The target is a SnoaL-like domain-containing protein from Cyclobacterium.

Target sequence: METKQQVFLKRLNEAFANSELEFILDAVTDDIQWTIVGDRVISGKEPFAKSLREMASPQPMKLEIRHMVTHGREAVVEGSMISPEGKNYSFCDIYSFNGFKDPKIKAMKSYVFEI

Starting nanobody, numbered sequentially along the chain: QVQLQESGGGLVQAGGSLRLSCAASGSISSIRRAGWYRQAPGKEREFVAGINFISWTYYADSVKGRFTISRDNAKNTVYLQMNSLKPEDTAVYYCAVRDTPTTGTLLGDEESYLYWGQGTQVTVSS

Structure prediction before any mutation:
């Protein structure tokens, strides 16, 4: 049995893998903070959108979600992605939501490693 | 305190290839981002290619599919493989790097980079 939050996180990660930028942008708060550990700290929806457009790919990544843990307003999604060029990545994303009713992502922290 | 040394430039016929190298030395802990820029006479410097420490890459539309940026962490070196060269690729090519995370800047933004090389000339004859 999957919770509503787990269904949403699966859909969100699919949107990242397929570069569905409108879905991702609608899912975050105006004051979103996205930390890509070791690369950049993104604050605000417009810089967030600019980073998404830079990362967008016309061909999808292959996504595998291995673990998903949710607790209160926080969640962790862990898995792997294979790029169109065949590069393997392992990732762990930590999410914070702004609330429980009609929630949006307030913060994301991403750990990404090429394997 | 950080020095960047470009090499691999020169004169090449249209359709040919060149590989640029950029070696970083001095007080640099690790390359977090690296990029290549170019400037033709009378034109503004423009972004060519960028790469971060997890090998995410970004290319200017004019070079996409012809140029490849890569890096070798063990040597603190960044490369630009340039294939199918055209006369309009003639320019001084500059290497740029950063050893810390950024606040919101893109791989294509000049403010993304802290250290710059002195440039190497690439000339593509028709």
């Amino acid at each position: 049995m999957e919770t509503k939050q787990q269904v949403f996180l699966k859909r969100l990660n699919e949107a990242f893998a397929n570069s569905e930028l409108e879905f991702i942008l609608d899912a975050v708060t105006d004051d979103i903070q996205w930390t890509i550990v070791g690369d950049r700290v993104i604050s605000g929806k417009e810089p967030f959108a600019k980073s998404l457009r830079e990362m967008a790919s016309p061909q999808p990544m292959k996504l595998e979600i291995r673990h998903m843990v949710t607790h209160g307003r926080e969640a962790v999604v862990e898995g792997s992605m294979i790029s169109p060029e065949g590069k393997n990545y392992s990732f762990c994303d930590i999410y914070s939501f702004n609330g429980f009713k009609d929630p949006k992502i307030k913060a994301m922290k991403s750990y990404v490693f090429e394997i | 305190q950080v020095q960047l040394q470009e090499s691999g430039g020169g004169l090449v016929q249209a359709g040919g290839s060149l590989r640029l190298s950029c070696a970083a030395s001095g007080s640099i802990s690790s390359i977090r981002r690296a990029g290549w820029y170019r400037q033709a006479p009378g034109k503004e410097r423009e972004f060519v290619a960028g790469i971060n420490f997890i090998s995410w890459t970004y290319y200017a539309d004019s070079v996409k599919g012809r140029f490849t940026i890569s890096r070798d962490n063990a040597k603190n070196t960044v490369y630009l493989q340039m294939n199918s060269l055209k006369p309009e690729d003639t320019a001084v090519y500059y290497c740029a790097v950063r050893d810390t995370p950024t606040t919101g800047t893109l791989l294509g933004d000049e403010e993304s980079y802290l250290y710059w090389g002195q440039g190497t000339q690439v000339t593509v004859s028709s």

All structures and binding outcomes here are computational predictions, and none comes from an assay.

Round 1 makes N52→D + I54→L + G104→D in the starting nanobody, our reference. In CDR2, N52 hydrogen-bonds to target D39 and I54 rests against target V112, while in CDR3, G104 pairs backbones with target V41. This binder is predicted to bind far more loosely. It has no reliable pose, and the three replacements cannot be separated here.

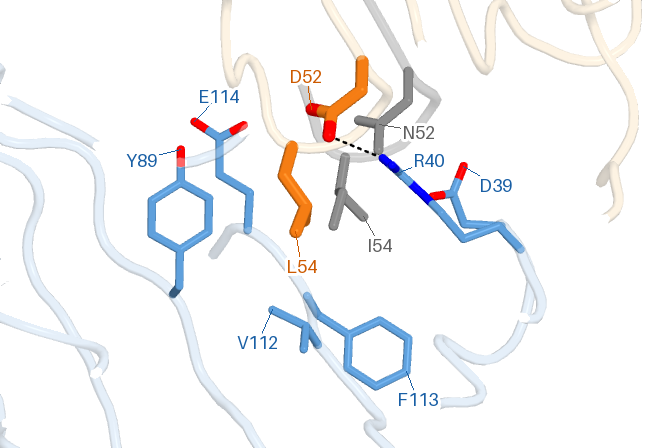
I54→L and N52→D near target D39 and V112, with old side chains gray, new ones orange and target residues blue. These views use one predicted model apiece and draw its polar contacts as dashes; the description keeps to bonds found in a majority of the models.

Round 2 tries S55→Y + T105→S. S55 in CDR2 grazes target K87, Y89 and E114, and T105 in CDR3 grazes target R40. With these replacements, predicted affinity falls sharply. No dependable pose emerges. Tyrosine may be too bulky for the serine's place, though it is not tested alone.

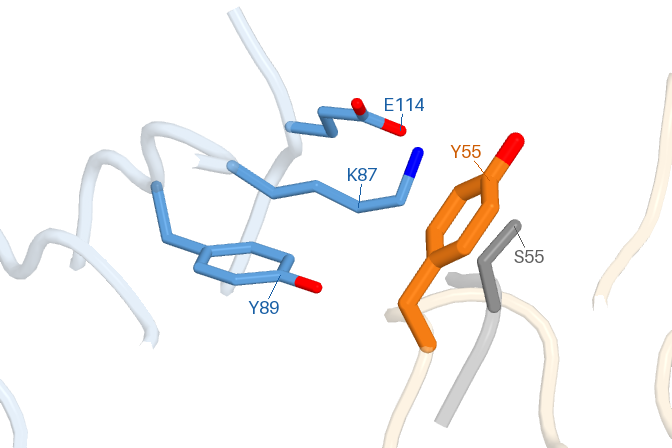
S55→Y beside target K87, Y89 and E114.

Round 3 tests N52→D alone, at the residue that touches and hydrogen-bonds to target D39. Per the model, it greatly lowers affinity, leaving no credible pose. Aspartate keeps asparagine's shape but swaps a hydrogen-bond donor for a negative charge, which probably repels target D39. This alone could account for round 1.

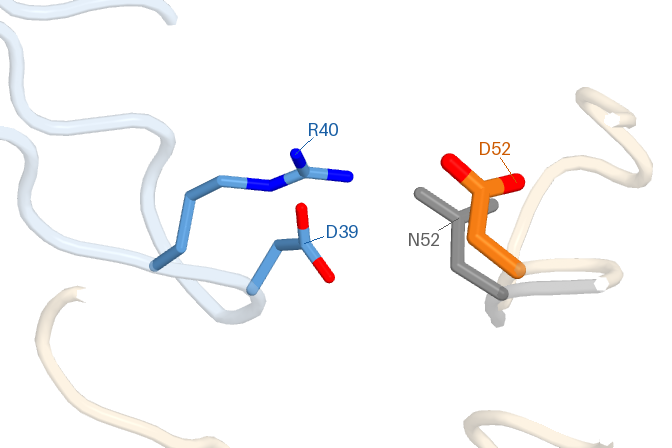
N52→D with target D39 and R40.

Round 4 makes I54→V, shortening the side chain that lies against target V112. This binder is predicted to bind more weakly than the reference. V54 still touches target V112 and shows a backbone hydrogen bond to target Y89. With one carbon fewer, it probably fills this hydrophobic spot less well.

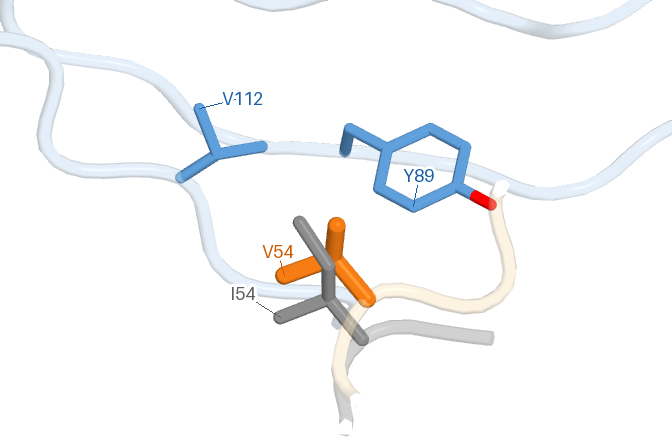
I54→V near target Y89 and V112.

Round 5 combines N52→D + T105→G, changing the partner of target D39 and a residue that brushes target R40. The variant is expected to bind far worse. The model cannot place it reliably. N52→D does this by itself, so we learn little about glycine at 105.

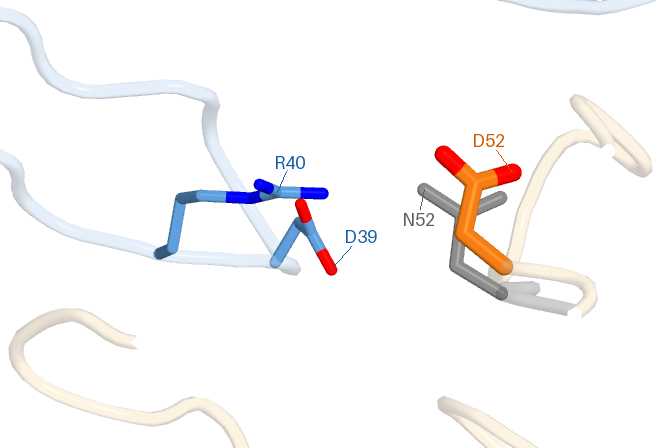
N52→D facing target D39 and R40.

Round 6 tries N52→K + F53→H. Both old residues touch target D39, and F53 also covers target G38. Predicted binding is far looser, with no trustworthy pose. A positive lysine might seem suited to an aspartate, but it may be too long here, or histidine may be a poor substitute for the nonpolar ring.

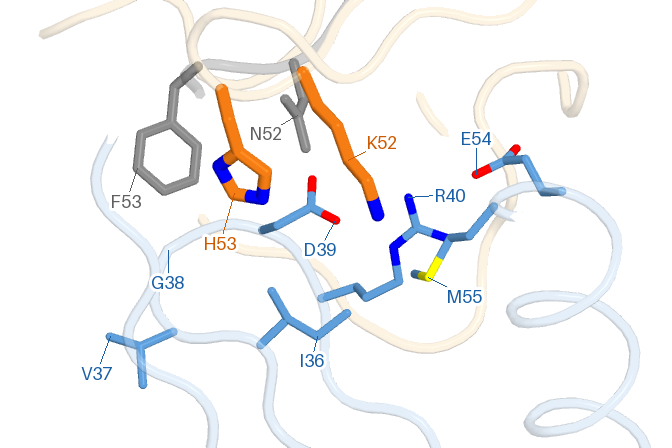
F53→H and N52→K overlaid on the reference pose, near target G38, D39 and R40.

Round 7 makes G104→A, adding a methyl group where the binder's backbone hydrogen-bonds to that of target V41. Computed affinity drops steeply, and the pose becomes uncertain. Close backbone pairing may leave no room for a side chain, or the loop may need a bend that only glycine adopts easily.

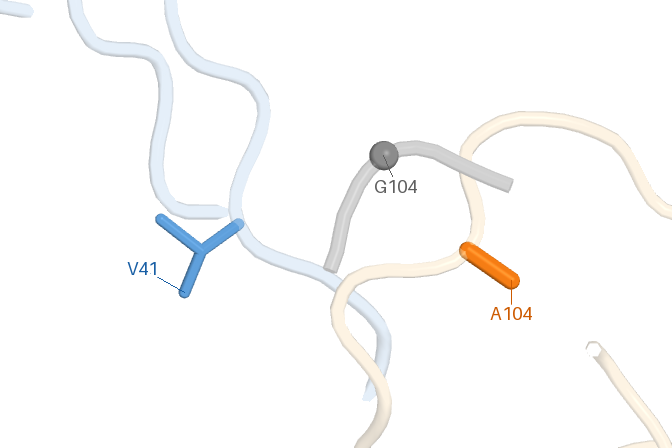
G104→A next to target V41.

Round 8 introduces T102→W + T105→E in CDR3. T102 forms backbone hydrogen bonds with target D39 and V41, and T105 only skims target R40. The model suggests much lower affinity and finds no convincing pose. Tryptophan could crowd the paired backbones, but the glutamate may also contribute.

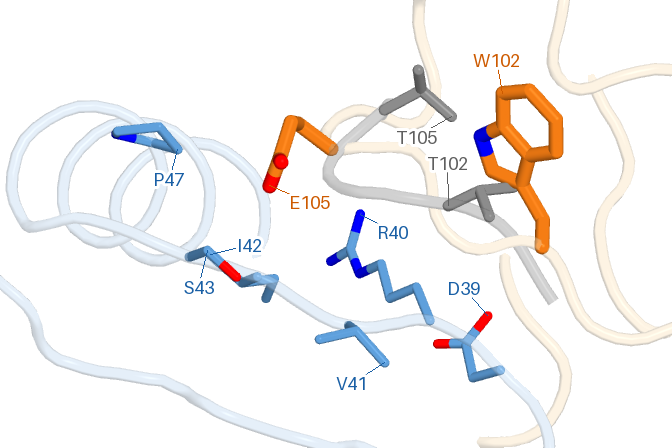
T102→W and T105→E near target D39, R40, V41 and I42.

Round 9 makes T102→P + T105→G + L107→F. T102 pairs with the target backbone, T105 lies at the fringe by target R40, and L107 touches target E54 and bonds to it through its own backbone. This binder is predicted to bind more strongly and becomes the reference.

P102 rests on target D39 without the old backbone bonds, G105 remains peripheral, and F107 keeps both interactions with target E54. Binder R33 gains a hydrogen bond to the backbone of target D39, while N52 and P101 lose their snug contact with that residue. Proline may stiffen the loop, or phenylalanine may cover the target helix better, but no single replacement can be credited.

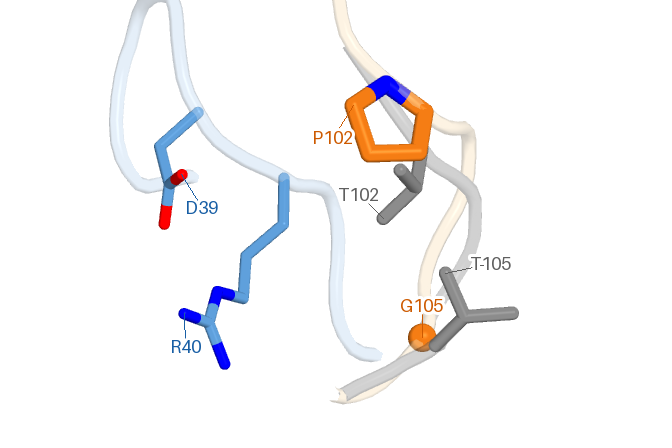
T102→P and T105→G alongside target D39 and R40.

Round 10 tries Y58→N + G105→S. Y58 in CDR2 leans on target E54, and G105 hardly reaches target R40. The variant is expected to bind about the same, so the reference stays. N58 still touches target E54 and hydrogen-bonds to its backbone, S105 stays marginal, and binder R33 loses its bond to the backbone of target D39. These changes may offset each other.

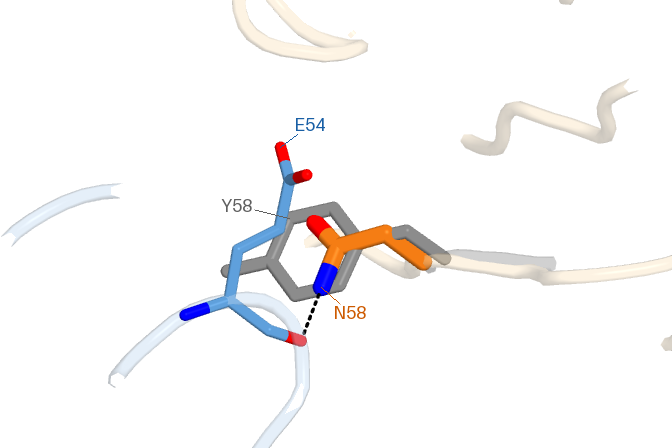
Y58→N with target E54.

Round 11 pairs F53→M + G104→E. F53 covers target G38 and D39, and G104 pairs with target V41. Modelled binding is far looser, with no settled pose. Since even alanine is poorly tolerated at 104, glutamate is a likely cause, and methionine's effect remains unknown.

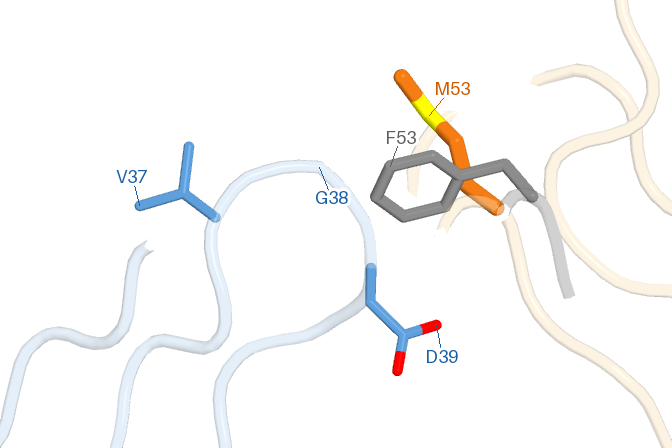
F53→M by target V37, G38 and D39.

Round 12 makes N52→S + Y58→S, shrinking the residues that meet target D39 and E54, respectively. Predicted affinity falls a long way. Both serines make only glancing contact. Binder R33 loses its salt bridge and hydrogen bond to target D39, and P102 loses its contact there too, although F53 gains a backbone bond to it. Serine is probably too short to maintain these interactions, though either replacement could be responsible.

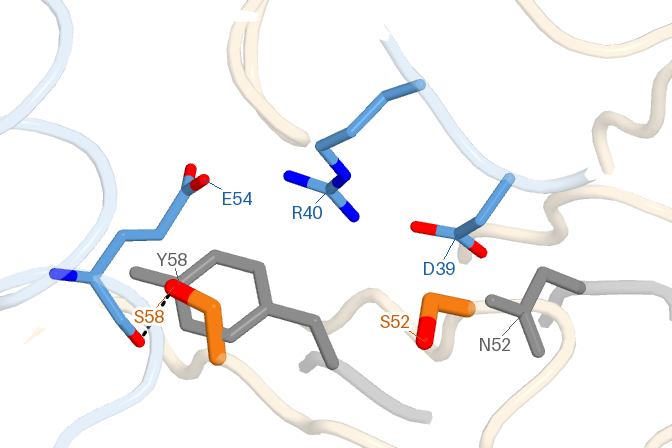
N52→S and Y58→S with target D39, R40 and E54.

Round 13 tests I54→Y + L106→S. In this reference, I54 touches target V112 and bonds through its backbone to target Y89, while L106 in CDR3 lies against target K50 and E54. According to the model, affinity is much lower, and no clear pose results. Tyrosine may overfill one site, or serine may leave the other bare.

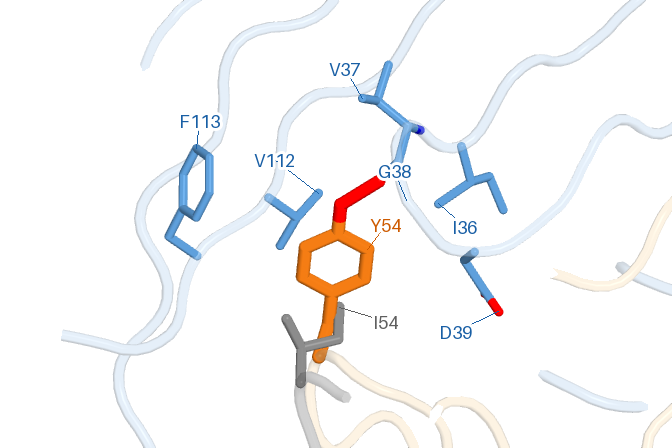
I54→Y near target I36, G38, D39 and V112.

Round 14 makes G104→D alone, at the backbone contact with target V41. This binder is computed to bind far more weakly than the reference and cannot be placed with confidence. As with alanine, having any side chain here seems the likely problem.

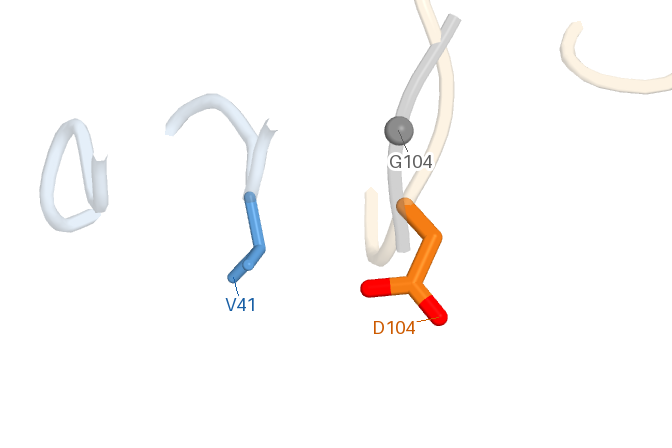
G104→D beside target V41.

Round 15 makes I54→L alone, reshaping the side chain against target V112. The variant is predicted to bind better and becomes the reference. L54 keeps that contact and the backbone bond to target Y89, so the contacts do not explain the gain. Leucine's branch lies farther from the backbone and may fit better than that of isoleucine or valine. In round 1, its two harmful companions could have hidden any benefit.

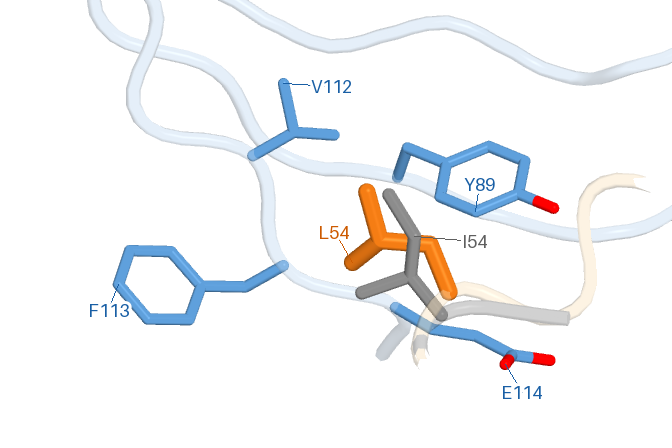
I54→L with target Y89, V112, F113 and E114.

Round 16 tries P102→T + T103→D in CDR3. P102 rests on target D39, and T103 brushes target V41. Predicted binding is tighter, and this becomes the reference. The restored T102 again pairs with the backbone of target D39 and V41, G104 bonds to target V41, and P101 regains its contact with target D39. D103 stays peripheral. Unlike proline, threonine has a backbone NH to donate, which plausibly helps, although the aspartate's share is unknown.

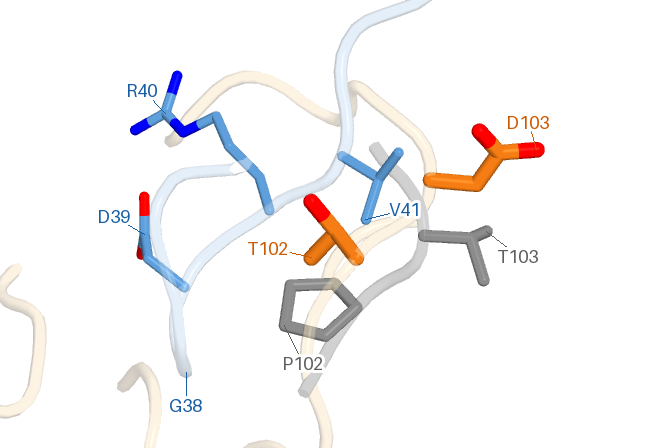
P102→T and T103→D along target G38, D39, R40 and V41.

Round 17 makes L106→H, where leucine lies against target K50 and E54. Modelled affinity falls, so the reference stays. H106 touches the same two residues. Their side chains have nonpolar stems, which probably suit leucine better than a polar ring.

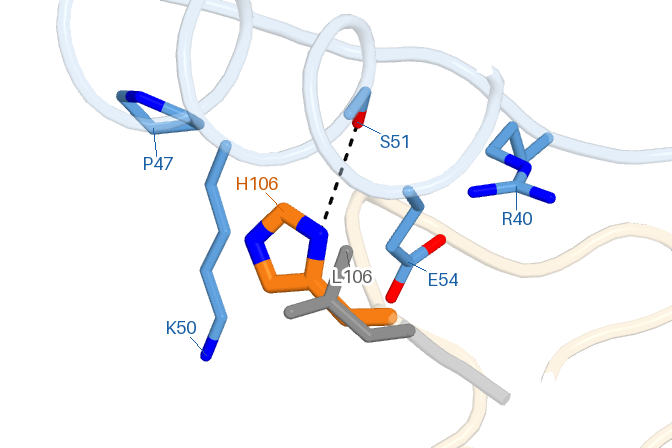
L106→H near target K50, S51 and E54.

The best design is the round 16 reference, carrying I54→L + T103→D + T105→G + L107→F. It has a confidently modelled interface and is predicted to bind far better than the start.

Final sequence: QVQLQESGGGLVQAGGSLRLSCAASGSISSIRRAGWYRQAPGKEREFVAGINFLSWTYYADSVKGRFTISRDNAKNTVYLQMNSLKPEDTAVYYCAVRDTPTDGGLFGDEESYLYWGQGTQVTVSS

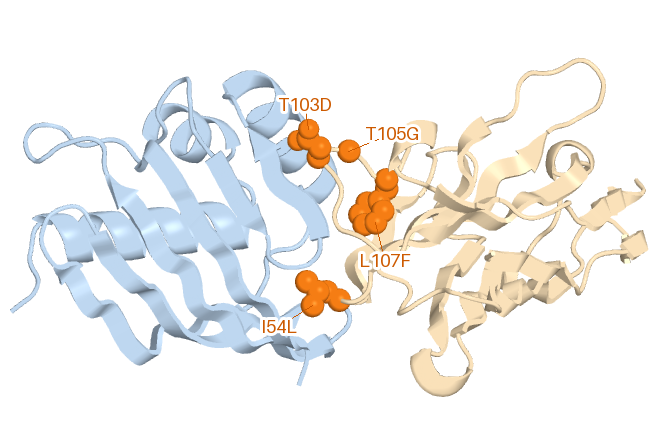
The final complex, with the target pale blue, the binder pale orange and side chains that differ from the start as orange spheres.

The predictions favor a binder that pairs CDR3 with the target backbone at D39 and V41, using threonine at 102 and glycine at 104. Around target D39, they favor the neutral hydrogen-bonding N52, with R33 supplying a salt bridge and F53 covering target G38. Against target V112, leucine does best among the residues tried at binder position 54, beside W56, which covers target I36, Y89 and V112 and is never varied. In the final model, binder S55 and framework R71 also engage target E114.

On the target helix around K50 and E54, the preferred design offers the nonpolar L106 and F107, along with Y58, where asparagine also appears tolerable. Binder positions 103 and 105 lie at the edge and seem more permissive. The predictions argue most clearly against a negative charge at 52 and a side chain at 104, and less strongly against valine at 54 and histidine at 106. Bulky aromatics at 54, 55 and 102 also merit caution, though each is seen only in combination.